Q: What is the target?

A: It is the UPF0237 protein FPFC_010630 from Fructobacillus, or possibly one domain of it. Its site combines a beta strand, the neighbouring helix face and nearby loops.

Q: The target sequence is: MIKAVVTVVGQDQTGIVAGIATTLAKHGVNILDMSQTIMSETFTMSMLVALDAADSFDDIYAAVKEEGARLGVTVHVQRQEIFDTMAHI

The starting design, a 71-residue minibinder, is: GPVPANQTAFARFAPDSRSVTVTFPDREVVRTADEIIRMAETESYRREFPYYPDAARQLIEGVAETFRRQQ

Folding the sequences together gives this model.
């Protein structure tokens, strides 16, 4: 299991969270947490998500970035490294 | 009353993916997957979270879609 953070920033509009969630679900990604803020017309969101395998990360990244482009928002996906592994390297 | 300058909302899914904790600045509730899906379908989040209408729409509809896809 690999965790990642999905970050979304753009102009608020109907369907941003639903569109990103649908895309993640189609790729078997589980959403653990969501935090969103809407300031005036600006939407920002962070999602903590879980992936089954690292070899699907590039496909998920490409898919969610494409969905972000359709929604007019910027999407970034970053793997959350396993801190114990980082501490021993 | 006046609409707040920003609308913040948070969702944390239970480990079994059968419920979610939804947090707005004025309240926090736990709901089952079926309750959230119904809330999105009926738009009852407008009545349940009236002080954060834009955040409620985005969060509740997104959480509902998450549950629908994890069937």
């Amino acid at each position: 299991m690999i965790k990642a953070v999905v970050t979304v920033v753009g102009q608020d509009q109907t369907g941003i969270v639903a569109g990103i969630a649908t895309t993640l679900a189609k790729h078997g990604v589980n959403i653990l947490d969501m935090s969103q803020t809407i300031m005036s017309e600006t939407f920002t969101m962070s999602m903590l998500v879980a992936l089954d395998a690292a070899d699907s990360f590039d496909d998920i990244y490409a898919a969610v970035k494409e969905e972000g482009a359709r929604l007019g928002v910027t999407v970034h996906v970053q793997r959350q490294e396993i801190f114990d592994t980082m501490a021993h390297i | 009353g006046p609409v707040p300058a920003n609308q913040t909302a948070f969702a944390r899914f239970a480990p079994d993916s059968r419920s979610v904790t939804v947090t707005f600045p004025d309240r926090e509730v736990v709901r089952t997957a079926d309750e959230i899906i119904r809330m999105a379908e009926t738009e009852s989040y407008r009545r349940e979270f009236p002080y954060y209408p834009d955040a409620a729409r985005q969060l509740i509809e997104g959480v509902a879609e998450t549950f629908r896809r994890q069937q």

How do they meet?

A: All structures and outcomes here are computed predictions, with nothing measured experimentally. The binder's first strand pairs with target residues L32 to I38, while its third helix lies against that strand and the target helix. Each step compares a mutation with the reference, the best design so far.

Q: Is Q58M deleterious to binding?

A: Yes, it is predicted to be severely deleterious. Q58, in the third helix, hydrogen-bonds to target D12 and the backbone of Q13, I16 and V17, and rests against V17 and F43. With methionine, the binder cannot be placed reliably, probably because those bonds need the glutamine amide.

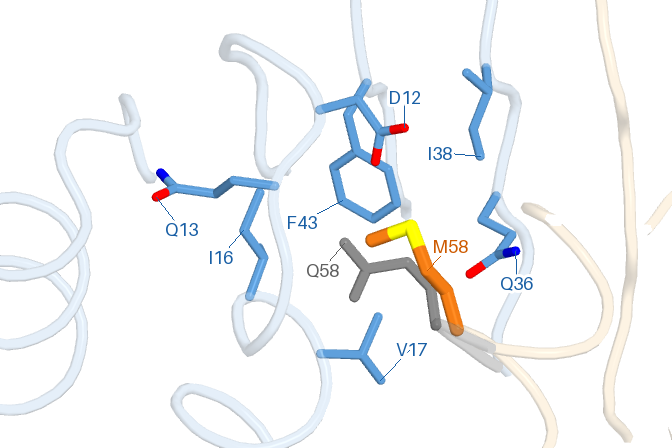
Q58M is shown with the old side chain gray, the new one orange and target residues, including D12, V17 and F43, blue. Throughout, dashed lines are the polar contacts of just the one model drawn; the discussion ignores those that don't recur across predictions.

Q: Judge L59A: does binding drop?

A: Yes, predicted binding drops sharply. On the same helix, L59 lies against target M34 and Q36, and alanine leaves no dependable model of the complex. A methyl group is probably too small to fill that space.

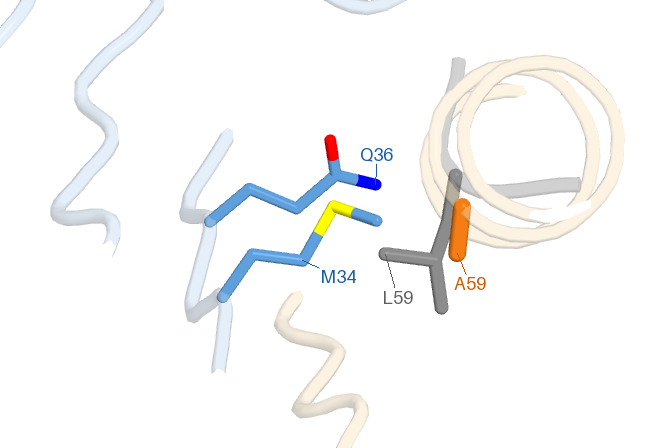
L59A is shown beside target M34 and Q36.

Q: Does D54R make a better or a worse binder?

A: A better one, as modelled, and it becomes the reference. D54, in the third helix, puts a negative charge near target D12. Arginine instead forms salt bridges with target D12 and E41, touches I38 and hydrogen-bonds to the S40 backbone, while binder L59 gains a backbone hydrogen bond to target Q36. Turning repulsion into attraction likely helps.

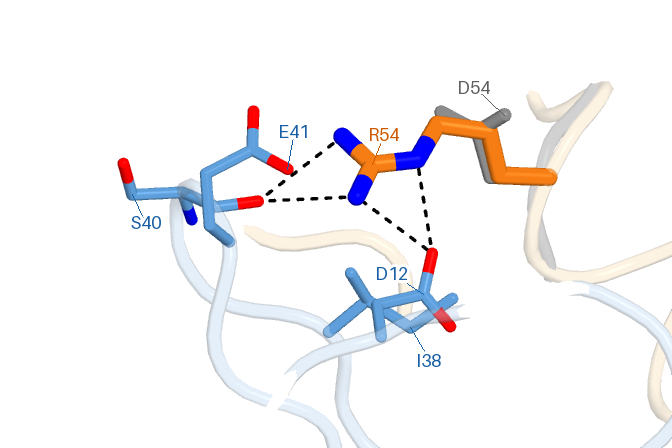
D54R is shown with target D12, I38, S40 and E41.

Q: Is E65D likely to harm binding?

A: Yes, it is predicted to be very harmful. E65, further along that helix, touches target A18 and T22 and hydrogen-bonds to T22, whereas aspartate keeps only A18. Binder R69 picks up target T22, but binder F13 and T66 lose their packing against target L32 and I31, respectively. Aspartate may simply be too short.

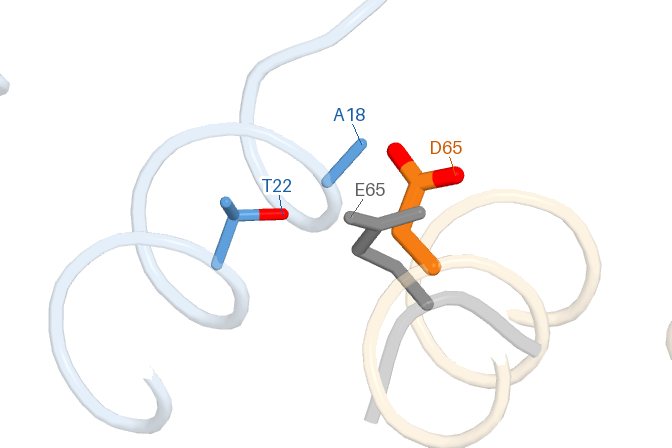
E65D is shown beside target A18 and T22.

Q: Is binding lower or higher after E65Q?

A: Neither; it is computed to be essentially the same, so E65 stays. Glutamine keeps the contact with target A18 and the hydrogen bond to T22, though packing against T22 and L32 is lost. Beside the aspartate result, this suggests that length matters more than charge.

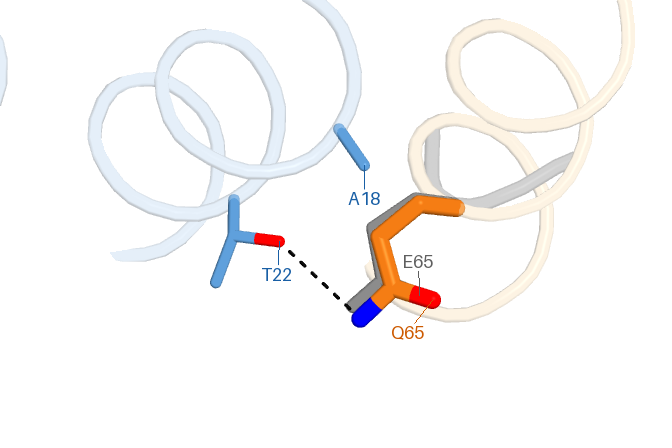
E65Q is shown with target A18 and T22.

Q: Does F10R outperform the reference?

A: Yes, it is predicted to, and it is carried forward with D54R. In the first strand, F10 lies against target S35. Arginine keeps that contact and takes over the salt bridge to target D33 from binder R12, while binder Q7 settles against target I38. Position 10 may be the better place from which to reach that charge.

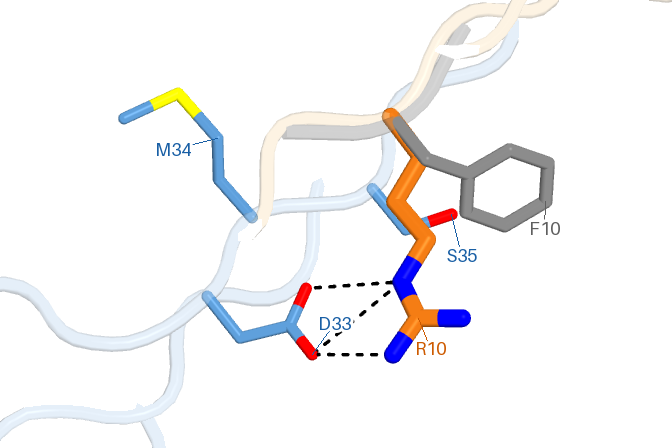
F10R is shown with target D33, M34 and S35.

Q: Is R69E deleterious?

A: No, it is modelled as neutral, and is not kept. R69, in the third helix, touches target A25 and the similarly charged K26. Glutamate touches both plus T22, but the bond from binder E65 to target T22 goes, as does binder F13's packing against target L32. These losses may offset the relief from repulsion.

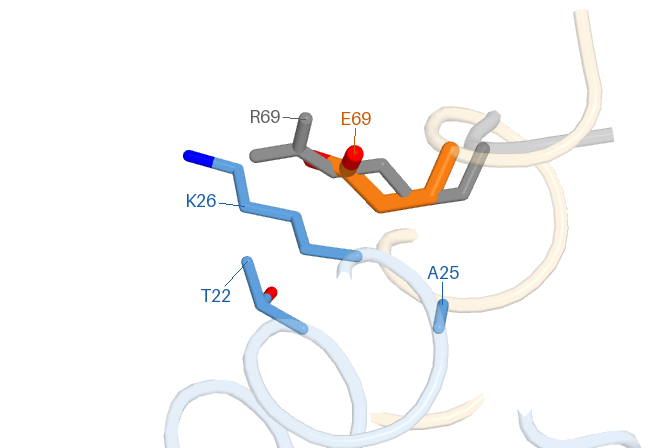
R69E is shown beside target T22, A25 and K26.

Q: Does binding drop with V63E?

A: Yes, it is predicted to fall steeply. V63, in the third helix, contacts target M34, and glutamate yields no trustworthy arrangement of the pair. Burying a charge in this nonpolar spot could disturb the interface or the binder's own fold.

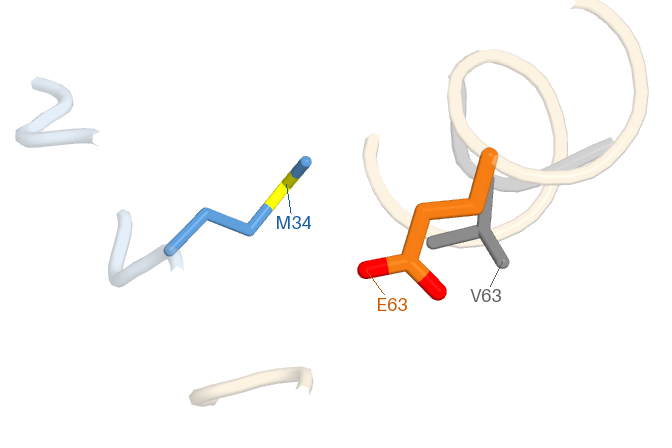
V63E is shown beside target M34.

Q: Is the binder better or worse with A9I?

A: Far worse, by prediction. A9, in the first strand, pairs with the backbone of target Q36 and nestles against that residue. Isoleucine keeps only the backbone bond, and binder Q7 loses both its bond and its packing with target I38. The bulkier side chain may pry the strands apart.

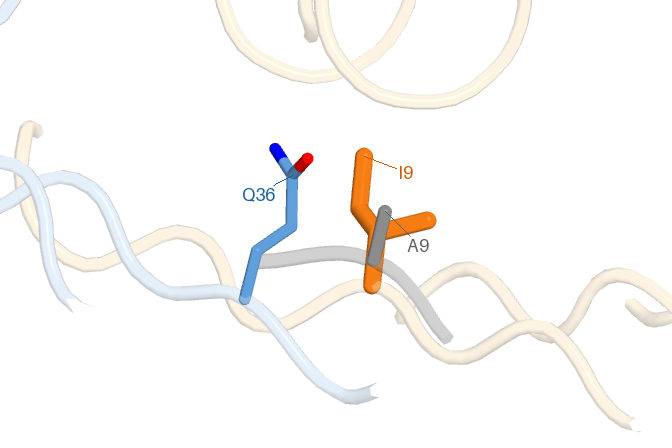
A9I is shown beside target Q36.

Q: Is Q58V likely to be harmful?

A: Yes, the expected harm is large, and the binder finds no reliable position. Valine's short, nonpolar side chain cannot replace the hydrogen bonds to target D12 and the nearby backbone. Like methionine, it points to a need for the amide.

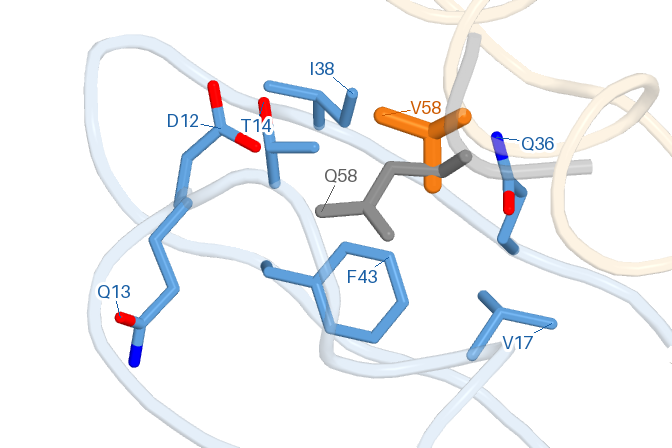
Q58V is shown among target residues including D12, Q13, V17 and F43.

Q: With R10 now in the binder, is binding lower or higher after E65Q?

A: Neither; the prediction is again about the same, and E65 stays. Glutamine preserves the hydrogen bond to target T22 while its packing shifts from T22 to A18, which fits a site indifferent to this charge.

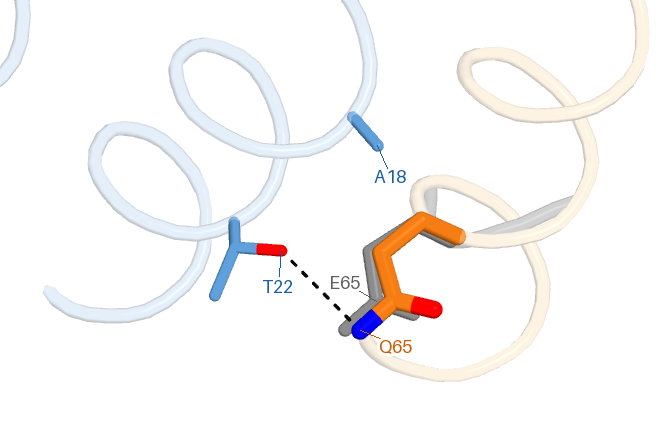
E65Q is shown near target A18 and T22.

Q: Does R12V outperform the reference?

A: No, they are predicted to perform alike, so R12 remains. This strand residue leans on target D33, while valine only grazes L32 and D33. With binder R10 supplying the salt bridge, there is probably little to lose.

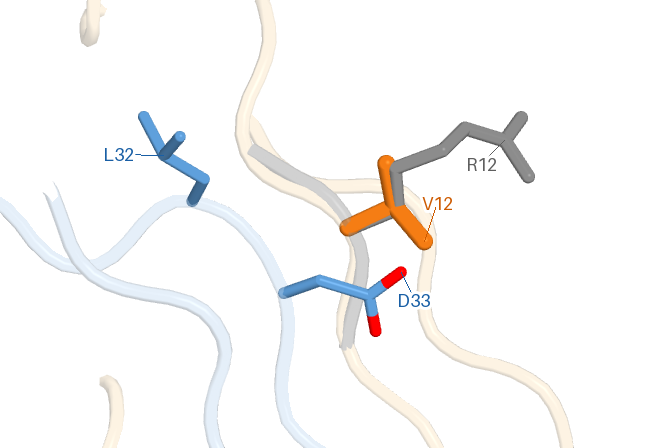
R12V is shown with target L32 and D33.

Q: Is A55L deleterious to binding?

A: Yes, strongly so in the prediction. A55, in the third helix, makes a backbone hydrogen bond to target Q36. Leucine trades it for packing against Q36 and I38, while binder A9 loses its packing with target Q36 and binder R54 its salt bridge to target E41. The larger residue seems to crowd a tight junction.

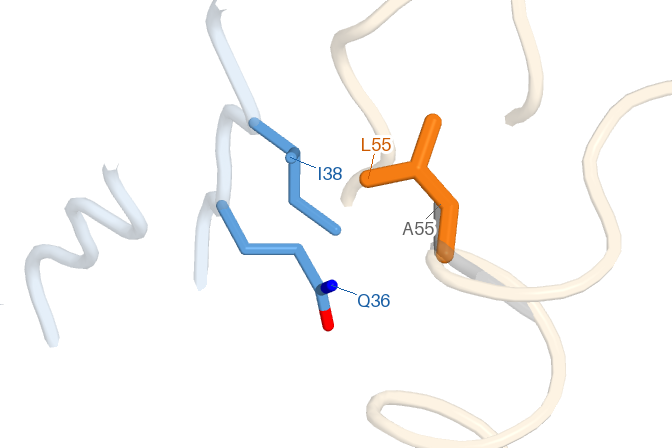
A55L is shown beside target Q36 and I38.

Q: Judge Q7P: does binding drop?

A: Yes, modelled binding drops. Q7, in the first strand, lies against target I38 and bonds to it backbone to backbone, whereas proline merely brushes Q36 to I38. Proline lacks a backbone NH and suits strands poorly, which likely frays the pairing.

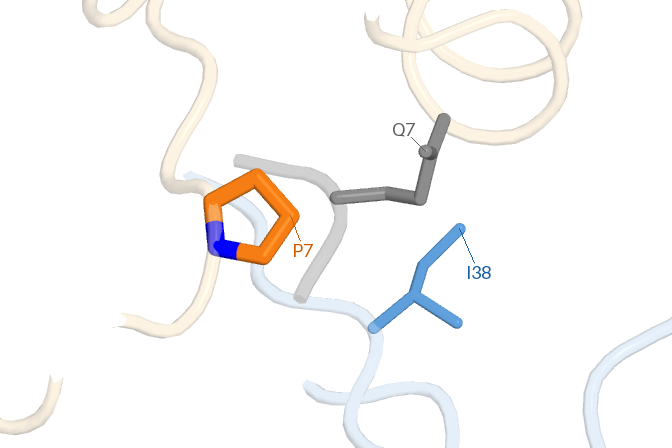
Q7P is shown beside target I38.

Q: Does E61I give a better or a worse binder?

A: Neither; predicted binding stays comparable, and the reference stands. At this third-helix position both residues hardly reach target A18, so a nonpolar side chain presumably has little to grip.

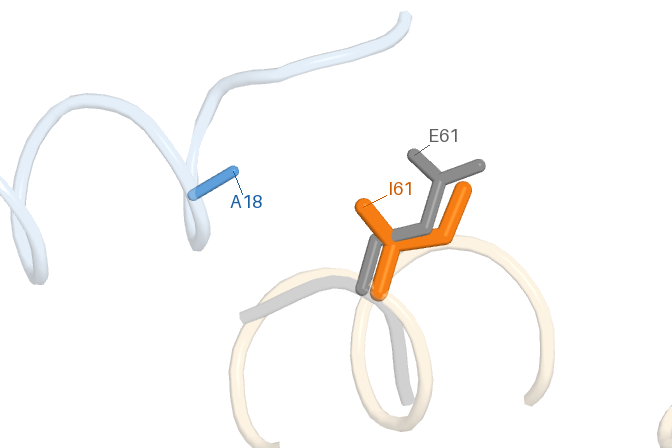
E61I is shown near target A18.

Q: Is E61D likely to be harmful?

A: No, it is expected to be neutral, and E61 stays. Aspartate also just skims target A18, suggesting that this position contributes little.

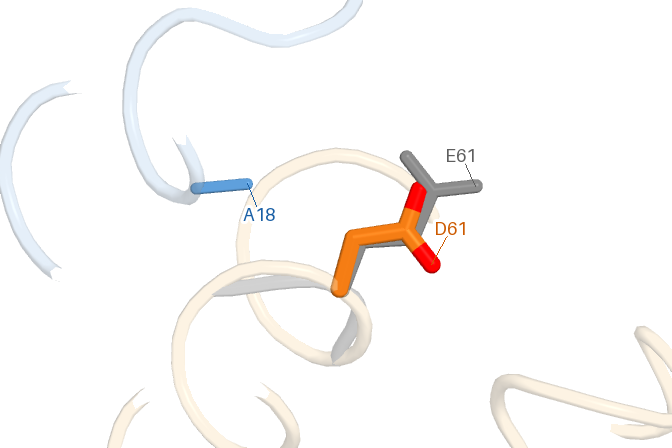
E61D is shown near target A18.

Q: Is binding lower or higher after S17R?

A: Higher, as computed, and this becomes the reference. S17 sits in a binder loop with no steady target contact. Arginine reaches target N30 and hydrogen-bonds to the I31 backbone. This new anchor apparently outweighs the packing lost by binder F13 against target L32 and M34, and by binder V63 against target M34.

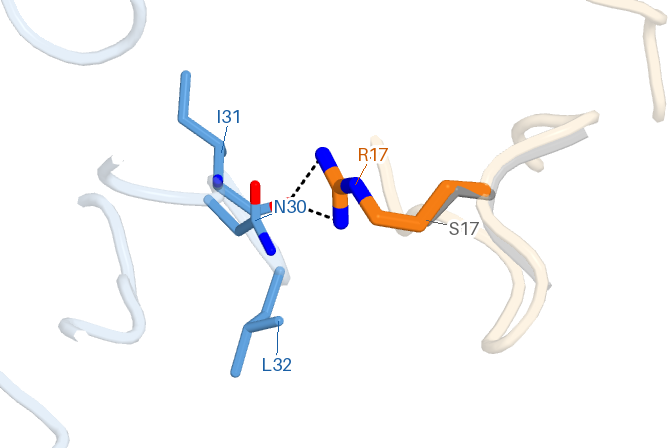
S17R is shown with target N30, I31 and L32.

Q: Does N6E outperform the reference?

A: No, their predicted binding is alike, so N6 stays. This loop residue scarcely meets target I38 and M39, whereas glutamate rests against T37 and M39. Binder A5 gains a backbone bond to target S40, and binder T8 and V63 pack against target T37 and M34, though binder Q7 loses its packing with target I38. The contacts do not explain why these gains bring no benefit.

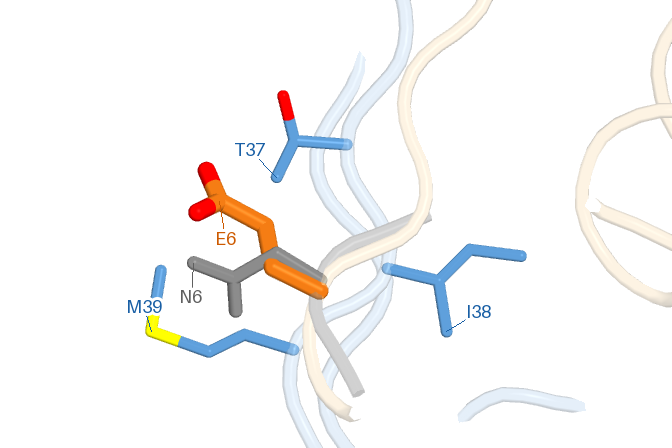
N6E is shown with target T37, I38 and M39.

Q: Which design is best overall?

A: The one carrying D54R, F10R and S17R, which has a confidently modelled interface and is predicted to bind far better than the start. Its sequence is: GPVPANQTARARFAPDRRSVTVTFPDREVVRTADEIIRMAETESYRREFPYYPRAARQLIEGVAETFRRQQ

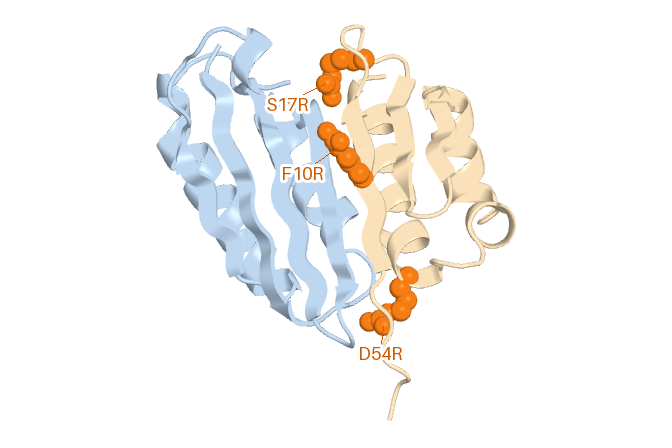
The whole final complex shows the target in pale blue, the binder in pale orange and the side chains changed by F10R, S17R and D54R as orange spheres.

Q: What does this target want from a binder?

A: The predictions favor a strand, binder residues 7 to 13, paired with target L32 to I38. Beside it they favor a helix offering the Q58 amide to the target's D12 to V17 segment, with nonpolar L59 and V63 near target M34. Binder positions 9 and 55 fare better small, and position 65 with the reach of glutamate or glutamine. Arginines at 54, 10 and 17 suit target D12, D33 and the I31 backbone, respectively, while binder positions 6, 12, 61 and 69 tolerate the mutations tried.

In the binder, the predictions argue against proline at 7, bulk at 9 or 55, negative charge at 54 or 63, a nonpolar residue at 58, and shortening 59 or 65.